Mutations in a minibinder against 6-pyruvoyl tetrahydrobiopterin synthase

The target was isoform 2 of 6-pyruvoyl tetrahydrobiopterin synthase from Percomorphaceae.

Target sequence: MAESSGNPPAERIGYITRVQSFSACHRLHSLRLSDEENKEVYGKCNNPYGHGHNYKVEVTVRGKIDPVTGMVMNLTDLKKCIEIRTFHQTFLLSLTSTTENLAVYIWDNMAKALPASLPYEIRIHETDKNIVVYRGE

Starting binder sequence: SIVFLFETEDGGFLLPFETDDGKKGAQVLTNDGEFEQIHSDIDFEALKKDPNIKAAKIELDDEGAAELVEEAINLDPEEFLEFLRKLVEKYRQ

In silico complex, binder last:
Amino acid sequence: MAESSGNPPAERIGYITRVQSFSACHRLHSLRLSDEENKEVYGKCNNPYGHGHNYKVEVTVRGKIDPVTGMVMNLTDLKKCIEIRTFHQTFLLSLTSTTENLAVYIWDNMAKALPASLPYEIRIHETDKNIVVYRGE
Amino acid sequence: SIVFLFETEDGGFLLPFETDDGKKGAQVLTNDGEFEQIHSDIDFEALKKDPNIKAAKIELDDEGAAELVEEAINLDPEEFLEFLRKLVEKYRQ
């Protein structure tokens, strides 16, 4: 086969996913209720440090597989983009944002931090059974 | 909503959590901006009393929490660190 520098196939598209797990909680508490009333109304959501979930977030990027490096993007760079924002995400969740809003937030931040064509999908597992998917629309 | 936020002596942050199974831990933002998660029985009441820890208790109704989310949601990492420092000072116990 004499394809020393040839480029016969069309560009190839790859998908890579980084998974980040974190725990987040929120405490529901009304400043207009007594401590006892808060416990009665909110139950375990009024526990001193709240009630929370173990989230699993899957960030998928899609792009051309670079013919020289063999990569869609550097996974270390993707890891950094996600990790820099993880505390921010947990802080926002502690203020009672929904999982859908978290997905939008993560998408918007990835779109700002990465070349605009790379973000493909945010998939958040709030529980084993509750999954939110957002694709930037 | 009530949020406890701790600023460490070296300029990092802790955000405590408790999972549904009752295990305690904290999200950690280090002073150089790295994320860690600690999974241990952290005594948060002891942290509130530690003179080397700035403890903030952020008490907001739903409208206040939504306003704070709106203020924070689009900050870049450096802006967010400064936002957290100001927030701790505002709500410091």
């Amino acid at each position: 086969m004499a394809e020393s520098s040839g480029n016969p196939p069309a560009e190839r598209i790859g998908y890579i996913t980084r998974v980040q797990s974190f725990s987040a909680c929120h405490r529901l508490h009304s400043l207009r209720l007594s401590d006892e009333e808060n416990k009665e109304v909110y139950g375990k959501c009024n526990n001193p440090y709240g009630h929370g979930h173990n989230y699993k977030v899957e960030v998928t990027v899609r792009g051309k597989i670079d013919p020289v490096t063999g990569m869609v993007m550097n996974l270390t760079d993707l890891k950094k983009c996600i990790e820099i924002r993880t505390f921010h995400q947990t802080f926002l969740l502690s203020l009672t944002s929904t999982t859908e809003n978290l997905a939008v937030y993560i998408w918007d931040n990835m779109a700002k931090a990465l070349p605009a064509s790379l973000p493909y999908e945010i998939r958040i597992h709030e529980t084993d059974k509750n999954i939110v998917v957002y694709r930037g629309e | 909503s009530i949020v406890f936020l701790f600023e460490t002596e070296d300029g990092g942050f802790l955000l405590p959590f408790e999972t549904d199974d009752g295990k305690k831990g904290a999200q950690v933002l280090t002073n150089d901006g790295e994320f860690e998660q600690i999974h241990s029985d952290i005594d948060f009441e002891a942290l509130k009393k530690d003179p080397n820890i700035k403890a903030a208790k952020i008490e907001l109704d739903d409208e206040g929490a939504a306003e704070l989310v709106e203020e924070a949601i689009n900050l870049d990492p450096e802006e967010f660190l400064e936002f957290l420092r100001k927030l701790v000072e505002k709500y410091r116990q």

All structures and binding outcomes here were computed, and none was measured.

Mutant 1. Relative to the starting design, mutating phenylalanine 80 to arginine and phenylalanine 83 to tyrosine was predicted to disfavor complex formation. In the binder's third helix, Phe80 had rested against target Phe87, His88 and Phe91, and Phe83 against target Phe91. The mutant could not be placed reliably, so its contacts were unknown. Added charge and polarity may have suited this aromatic patch poorly.

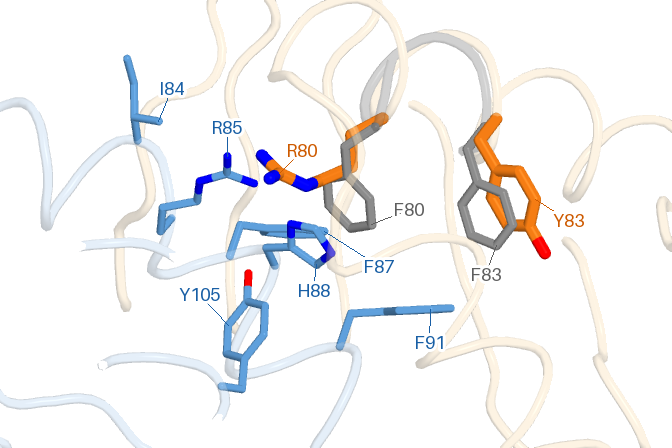
Phenylalanine 80 to arginine and phenylalanine 83 to tyrosine, overlaid on the earlier pose, with old side chains gray, new ones orange and target residues, including Phe87, His88 and Phe91, blue. Here and below, any dashes link polar atoms that lie close in one sampled model; a bond that most other predictions lack is treated as absent in the text.

Mutant 2. In predicted binding, glutamine 27 to asparagine with aspartate 62 to glutamate made the binder far superior to the starting design. On the third strand, the shorter Asn27 kept the hydrogen bond to the target's Ser23 backbone and the contacts with its Phe87 and Thr90. Position 62, in the second helix, had no lasting target contact in either form. Target Ser23 gained a hydrogen bond from binder Lys23 and lost one from Gln37, but this exchange hardly explained so large a gain. Both mutations were carried forward.

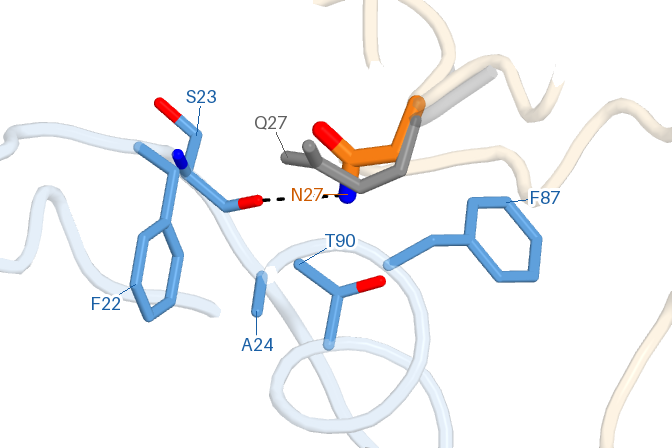
Glutamine 27 to asparagine, beside target Ser23, Phe87 and Thr90.

Mutant 3. Bottom line on phenylalanine 17 to isoleucine with threonine 19 to asparagine: poorer predicted binding than the best design so far. On the second strand, Ile17 still met target Ser23 and Cys25 but lost Ala24. Asn19 only grazed the target, whereas Thr19 had lain against its Gly52, His53 and Asn54. Hydrogen bonds from binder Ile2 and Asp20 also disappeared, suggesting a looser fit along this edge. Neither mutation was kept.

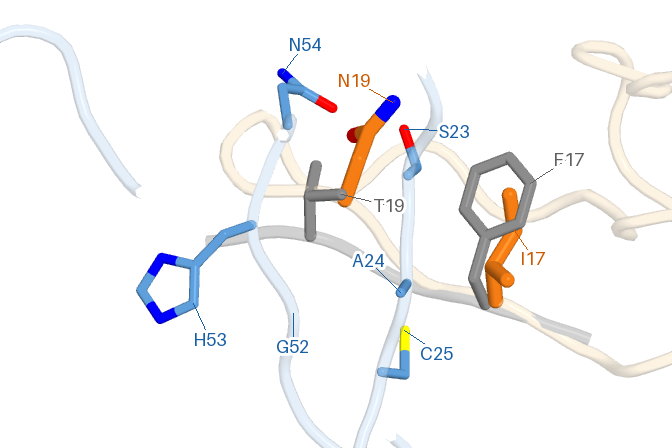
Phenylalanine 17 to isoleucine and threonine 19 to asparagine, with target Ser23 to Cys25 and Gly52 to Asn54.

Mutant 4. Relative to the best design so far, leucine 15 to phenylalanine with leucine 84 to methionine was predicted to strongly disfavor complex formation. Both leucines had touched target Phe87 and Phe91, and Leu15, on the second strand, also reached target Thr90. No dependable arrangement of the complex emerged, and the pair was dropped. A ring at position 15 may have crowded the patch, though its effect was not isolated.

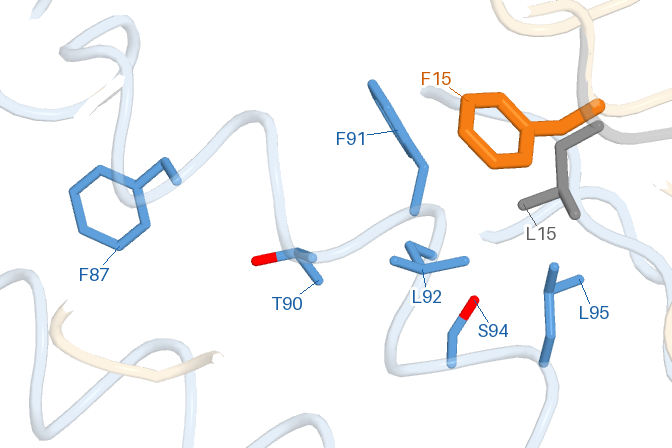
Leucine 15 to phenylalanine, near target Phe87, Thr90 and Phe91.

Mutant 5. In modelled binding, aspartate 20 to serine with phenylalanine 35 to arginine made the binder far inferior to the best design so far. Loop residue Ser20 kept the backbone hydrogen bond with target Gly52 but lost aspartate's hold on target His51. On the fourth strand, Arg35 stayed against target Thr86 and Phe87 but lost Phe22. Either the missing His51 hydrogen bond or a charge among aromatic rings could have been responsible. Both mutations were discarded.

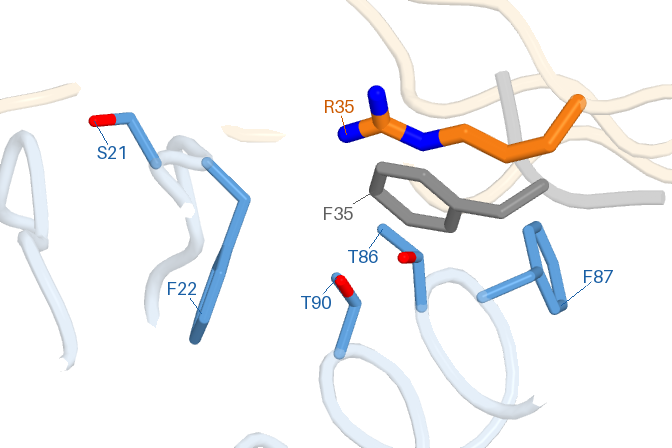
Phenylalanine 35 to arginine, with target Phe22, Thr86 and Phe87.

Mutant 6. Bottom line on lysine 48 to isoleucine with aspartate 76 to glutamate: predicted binding essentially unaffected. Neither residue at position 48, in the first helix, engaged the target consistently. In a binder loop, the longer Glu76 formed a salt bridge with target Arg85, which Asp76 had only brushed. Binder Phe4 lost target Tyr49 and binder Lys23 lost its bond to target Ser23, possibly offsetting the bridge. The pair was not adopted.

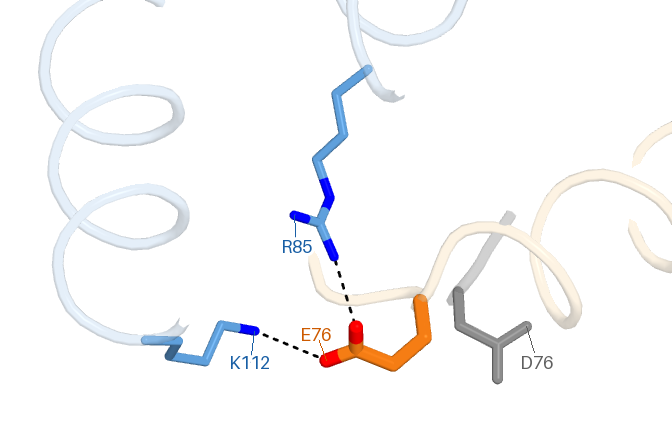
Aspartate 76 to glutamate, with target Arg85 and Lys112.

Mutant 7. Relative to the best design so far, phenylalanine 44 to tyrosine seemed to leave modelled complex formation unaffected. Either ring at this first-helix position leaned on target Tyr49, and the added hydroxyl found no hydrogen bond to the target. A new contact between binder Pro77 and target Arg85 brought no evident benefit. Phe44 stayed.

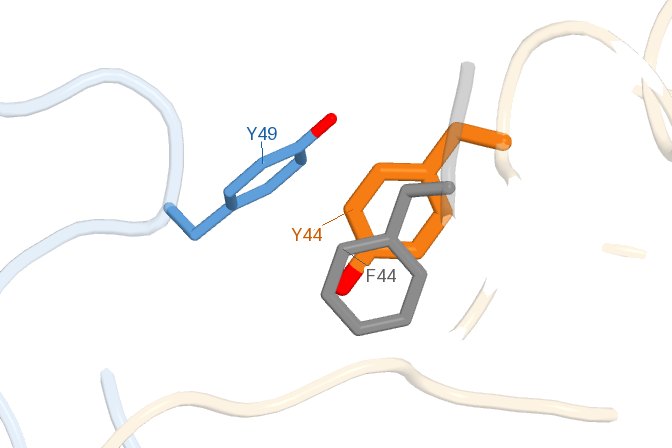
Phenylalanine 44 to tyrosine, beside target Tyr49.

Mutant 8. In computed binding, glutamine 37 to alanine with glutamate 45 to valine made the binder inferior to the best design so far. Gln37, on the fourth strand, had contacted target Phe22, and Glu45, in the first helix, had skimmed target Tyr49. Neither replacement held a contact, probably for lack of reach. Binder Phe17 also lost target Cys25, and Lys23 its bond to target Ser23. Neither mutation was retained.

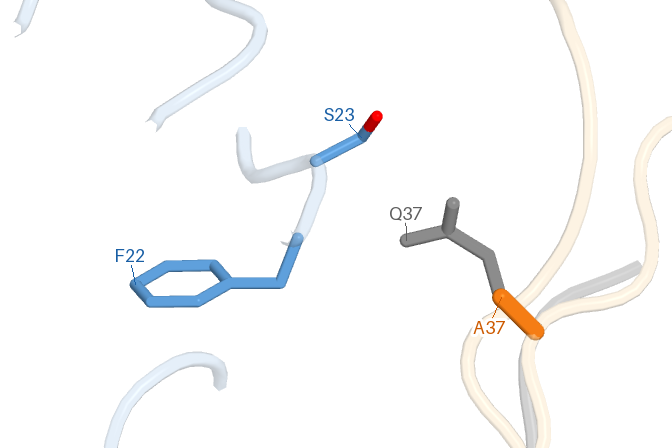
Glutamine 37 to alanine, near target Phe22 and Ser23.

Mutant 9. Bottom line on phenylalanine 17 to glutamine with phenylalanine 35 to serine: much poorer predicted binding. Gln17 lost target Ala24. Ser35 hydrogen-bonded to the target's Phe87 backbone but gave up the ring's packing against target Phe22 and Phe87. Binder Thr19 and Asp20 also slipped from target Gly52. The new polar bond apparently could not replace broad aromatic surfaces, and the mutant was set aside.

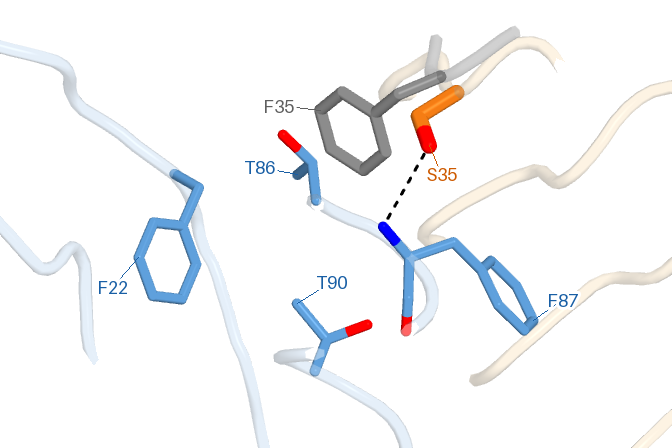
Phenylalanine 35 to serine, with target Phe22, Thr86 and Phe87.

Mutant 10. Relative to the best design so far, histidine 39 to asparagine with leucine 81 to isoleucine was predicted to favor complex formation. Neither position 39, in a loop, nor position 81, in the third helix, touched the target steadily before or after. Elsewhere, Gln37 regained a hydrogen bond to target Ser23, Pro77 reached target Arg85, and Thr19 lost target Asn54. The effect was presumably indirect, and the contacts did not settle its cause. Both mutations were carried forward.

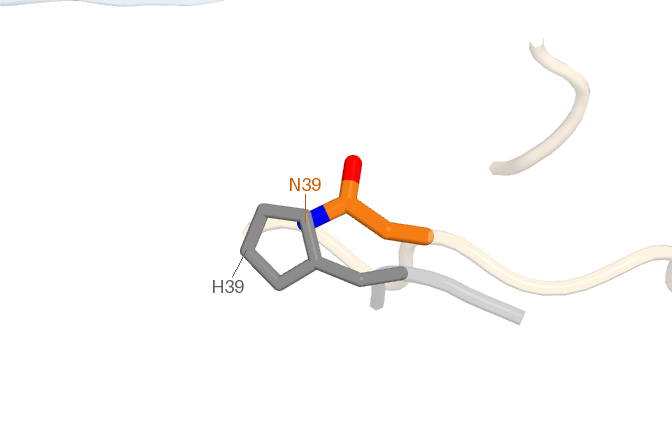
Histidine 39 to asparagine, with no target residue near enough to be drawn.

Mutant 11. In predicted binding, proline 77 to aspartate with phenylalanine 80 to histidine made the binder inferior to the best design so far. Both new third-helix residues engaged target Arg85, Asp77 through a salt bridge and His80 through a hydrogen bond. However, His80 lacked phenylalanine's contacts with target Phe87 and Phe91, binder Phe83 also left Phe91, and binder Ala72 lost its backbone bond to target His88. The lost packing seemed to outweigh the polar gains. The pair was dropped.

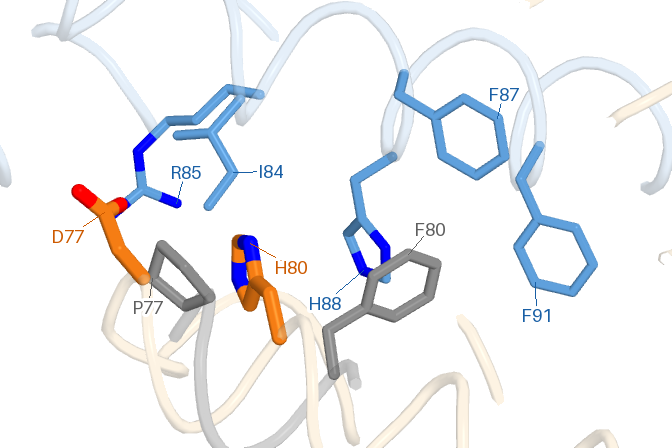
Proline 77 to aspartate and phenylalanine 80 to histidine, with target Ile84, Arg85, Phe87, His88 and Phe91.

Mutant 12. Bottom line on glutamate 18 to glutamine with glutamine 37 to phenylalanine: much poorer computed binding. On the second strand, Gln18 lost the backbone hydrogen bond with target Gly52, and nearby Thr19 and Asp21 lost contacts too. Phe37 still touched target Ser23 but lost Phe22, and its ring could not reproduce glutamine's hydrogen bonds. A bulky nonpolar group may have fitted badly there. Neither mutation was kept.

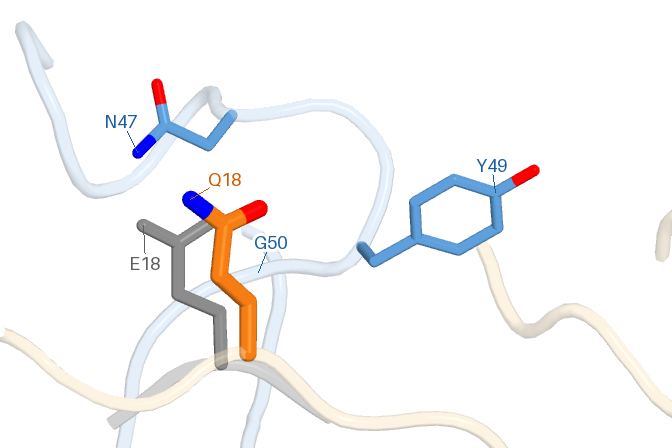
Glutamate 18 to glutamine, near target Asn47, Tyr49 and Gly50.

Mutant 13. Relative to the best design so far, valine 28 to glutamate with glutamine 37 to lysine was predicted to strongly disfavor complex formation. Position 28, on the third strand, only grazed target Phe87 in either form. Lys37 kept target Phe22 and a hydrogen bond to Ser23 but lost the bond to that serine's backbone. Backbone pairing of binder Ser1 with target His29, and of binder Glu18 with target Gly52, also vanished. The new charges may have shifted the binder's strands, and both were discarded.

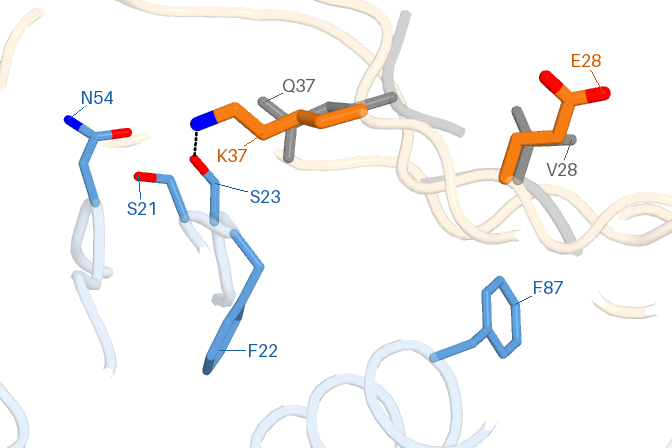
Valine 28 to glutamate and glutamine 37 to lysine, with target Phe22, Ser23 and Phe87.

Mutant 14. In modelled binding, glutamate 18 to arginine with leucine 60 to valine put the binder on par with the best design so far. Arg18 traded the backbone bond with target Gly52 for contact with target Tyr49, while binder Asp20 added a bond to Gly52. Position 60, on the fifth strand, remained peripheral near target Leu31. This tolerance at position 18 suggested that Phe37 had been the costlier change in mutant 12. The pair was not adopted.

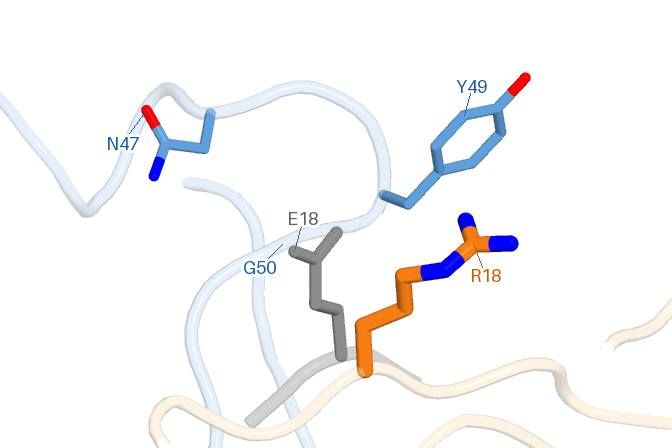
Glutamate 18 to arginine, near target Asn47, Tyr49 and Gly50.

Mutant 15. Bottom line on asparagine 27 to alanine with leucine 87 to tyrosine: much poorer predicted binding. Alanine removed the amide that had bonded to the target's Ser23 backbone, and tyrosine enlarged a third-helix residue that had sat against target Phe91. Either might have done the damage, but the modelled complex was too uncertain to show new contacts. Both were dropped.

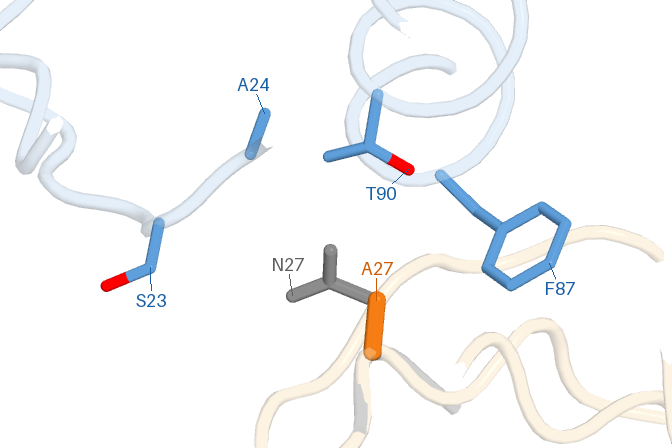
Asparagine 27 to alanine, overlaid on the earlier pose, with target Ser23, Phe87 and Thr90.

Mutant 16. Relative to the best design so far, serine 1 to aspartate with leucine 68 to phenylalanine was predicted to disfavor complex formation. Asp1, opening the first strand, lost the backbone pairing with target His29. In the second helix, Phe68 made only glancing contact with target Leu95, against which leucine had nestled. Each change plausibly loosened this side of the interface, and neither was kept.

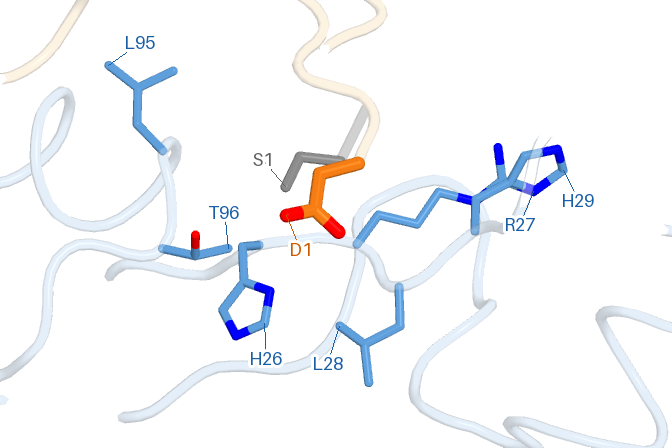
Serine 1 to aspartate, with target Arg27, His29, Leu95 and Thr96.

Mutant 17. In computed binding, asparagine 27 to glutamine with isoleucine 73 to lysine left the binder on par with the best design so far. Gln27 made the same contacts as asparagine, and Lys73, in the second helix, lay against target Tyr105 as isoleucine had. Binder Lys23 lost its bond to target Ser23, while Thr19 and Val69 gained contacts. Restoring glutamine at no evident cost cast doubt on crediting Asn27 alone for mutant 2. Asn27 and Ile73 stayed.

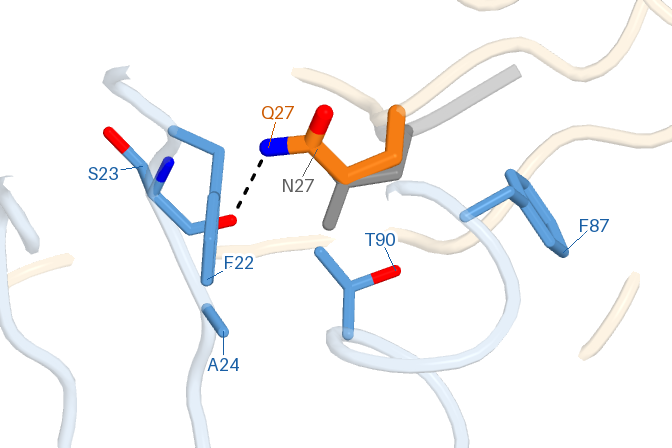
Asparagine 27 to glutamine, beside target Ser23, Phe87 and Thr90.

Mutant 18. Bottom line on leucine 15 to valine with phenylalanine 35 to leucine: much poorer predicted binding. Val15 kept target Phe87 but no longer reached Thr90 or Phe91. Leu35 exchanged target Phe22 for Glu83, and binder Gln37 lost its hydrogen bonds to target Ser23. Both replacements were hydrophobic but smaller, suggesting that size and shape mattered here. The mutant was set aside.

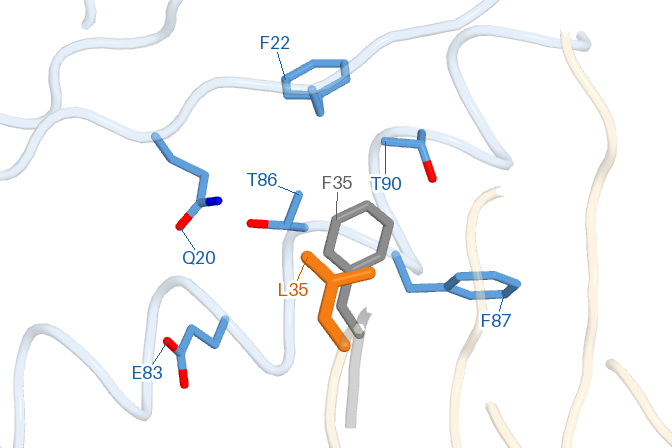
Phenylalanine 35 to leucine, with target Phe22, Glu83, Thr86 and Phe87.

Mutant 19. Relative to the best design so far, leucine 84 to tyrosine was predicted to favor complex formation. Tyr84 preserved leucine's contacts with target Phe87 and Phe91 and added both packing and a hydrogen bond with target His88, which binder Phe83 now reached as well. A ring with a polar tip appeared to suit this patch, enough to outweigh Gln37 losing target Phe22 and its bonds to Ser23. The mutation was kept.

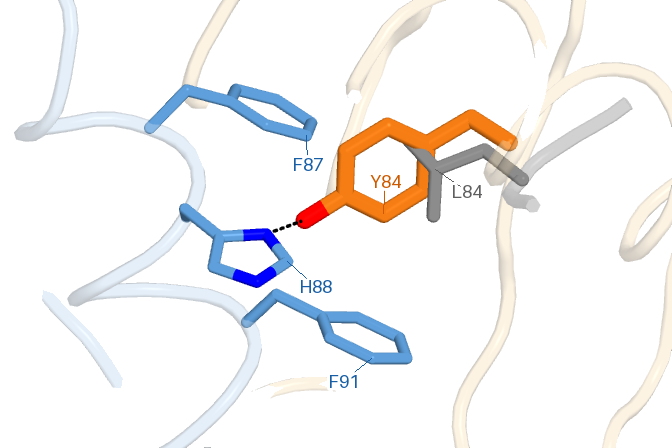
Leucine 84 to tyrosine, with target Phe87, His88 and Phe91.

Mutant 19 was the best design overall, with a confidently modelled interface and far better predicted binding than the start. It carried glutamine 27 to asparagine, histidine 39 to asparagine, aspartate 62 to glutamate, leucine 81 to isoleucine and leucine 84 to tyrosine.

Final binder sequence: SIVFLFETEDGGFLLPFETDDGKKGANVLTNDGEFEQINSDIDFEALKKDPNIKAAKIELDEEGAAELVEEAINLDPEEFIEFYRKLVEKYRQ

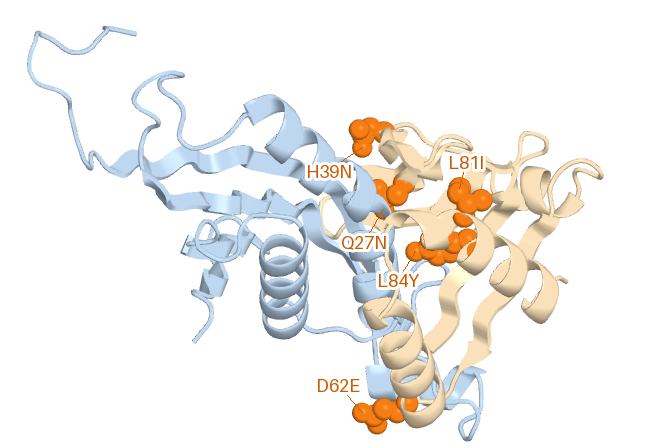
The whole final complex, with the target pale blue, the binder pale orange and side chains differing from the start as orange spheres.

The predictions favored a binder that covered target Phe87, His88 and Phe91 and neighboring Phe22 with closely fitted hydrophobic side chains: leucine at binder positions 15 and 87, and phenylalanine at 35, 80 and 83. Tyrosine at 84, which added a hydrogen bond while preserving the packing, was the only improvement traced to a single mutation.

Around that core, they favored an amide at binder position 27 for the target's Ser23 backbone, Phe17 against target Ser23 to Cys25, Thr19 and Asp20 along target His51 to Asn54, Ser1 paired with target His29, and Leu68 against target Leu95. Every mutant replacing Gln37 fared worse, although each carried another mutation and the final design did without its hydrogen bonds. Binder positions 18, 44, 48, 60, 73 and 76 each tolerated a substitution.

The changes to avoid, judged from paired mutations, were shrinking the core side chains, altering the size of Leu15, and replacing interface phenylalanines with charged or small polar residues. Salt bridges to target Arg85 brought no net predicted gain in the mutants that formed them.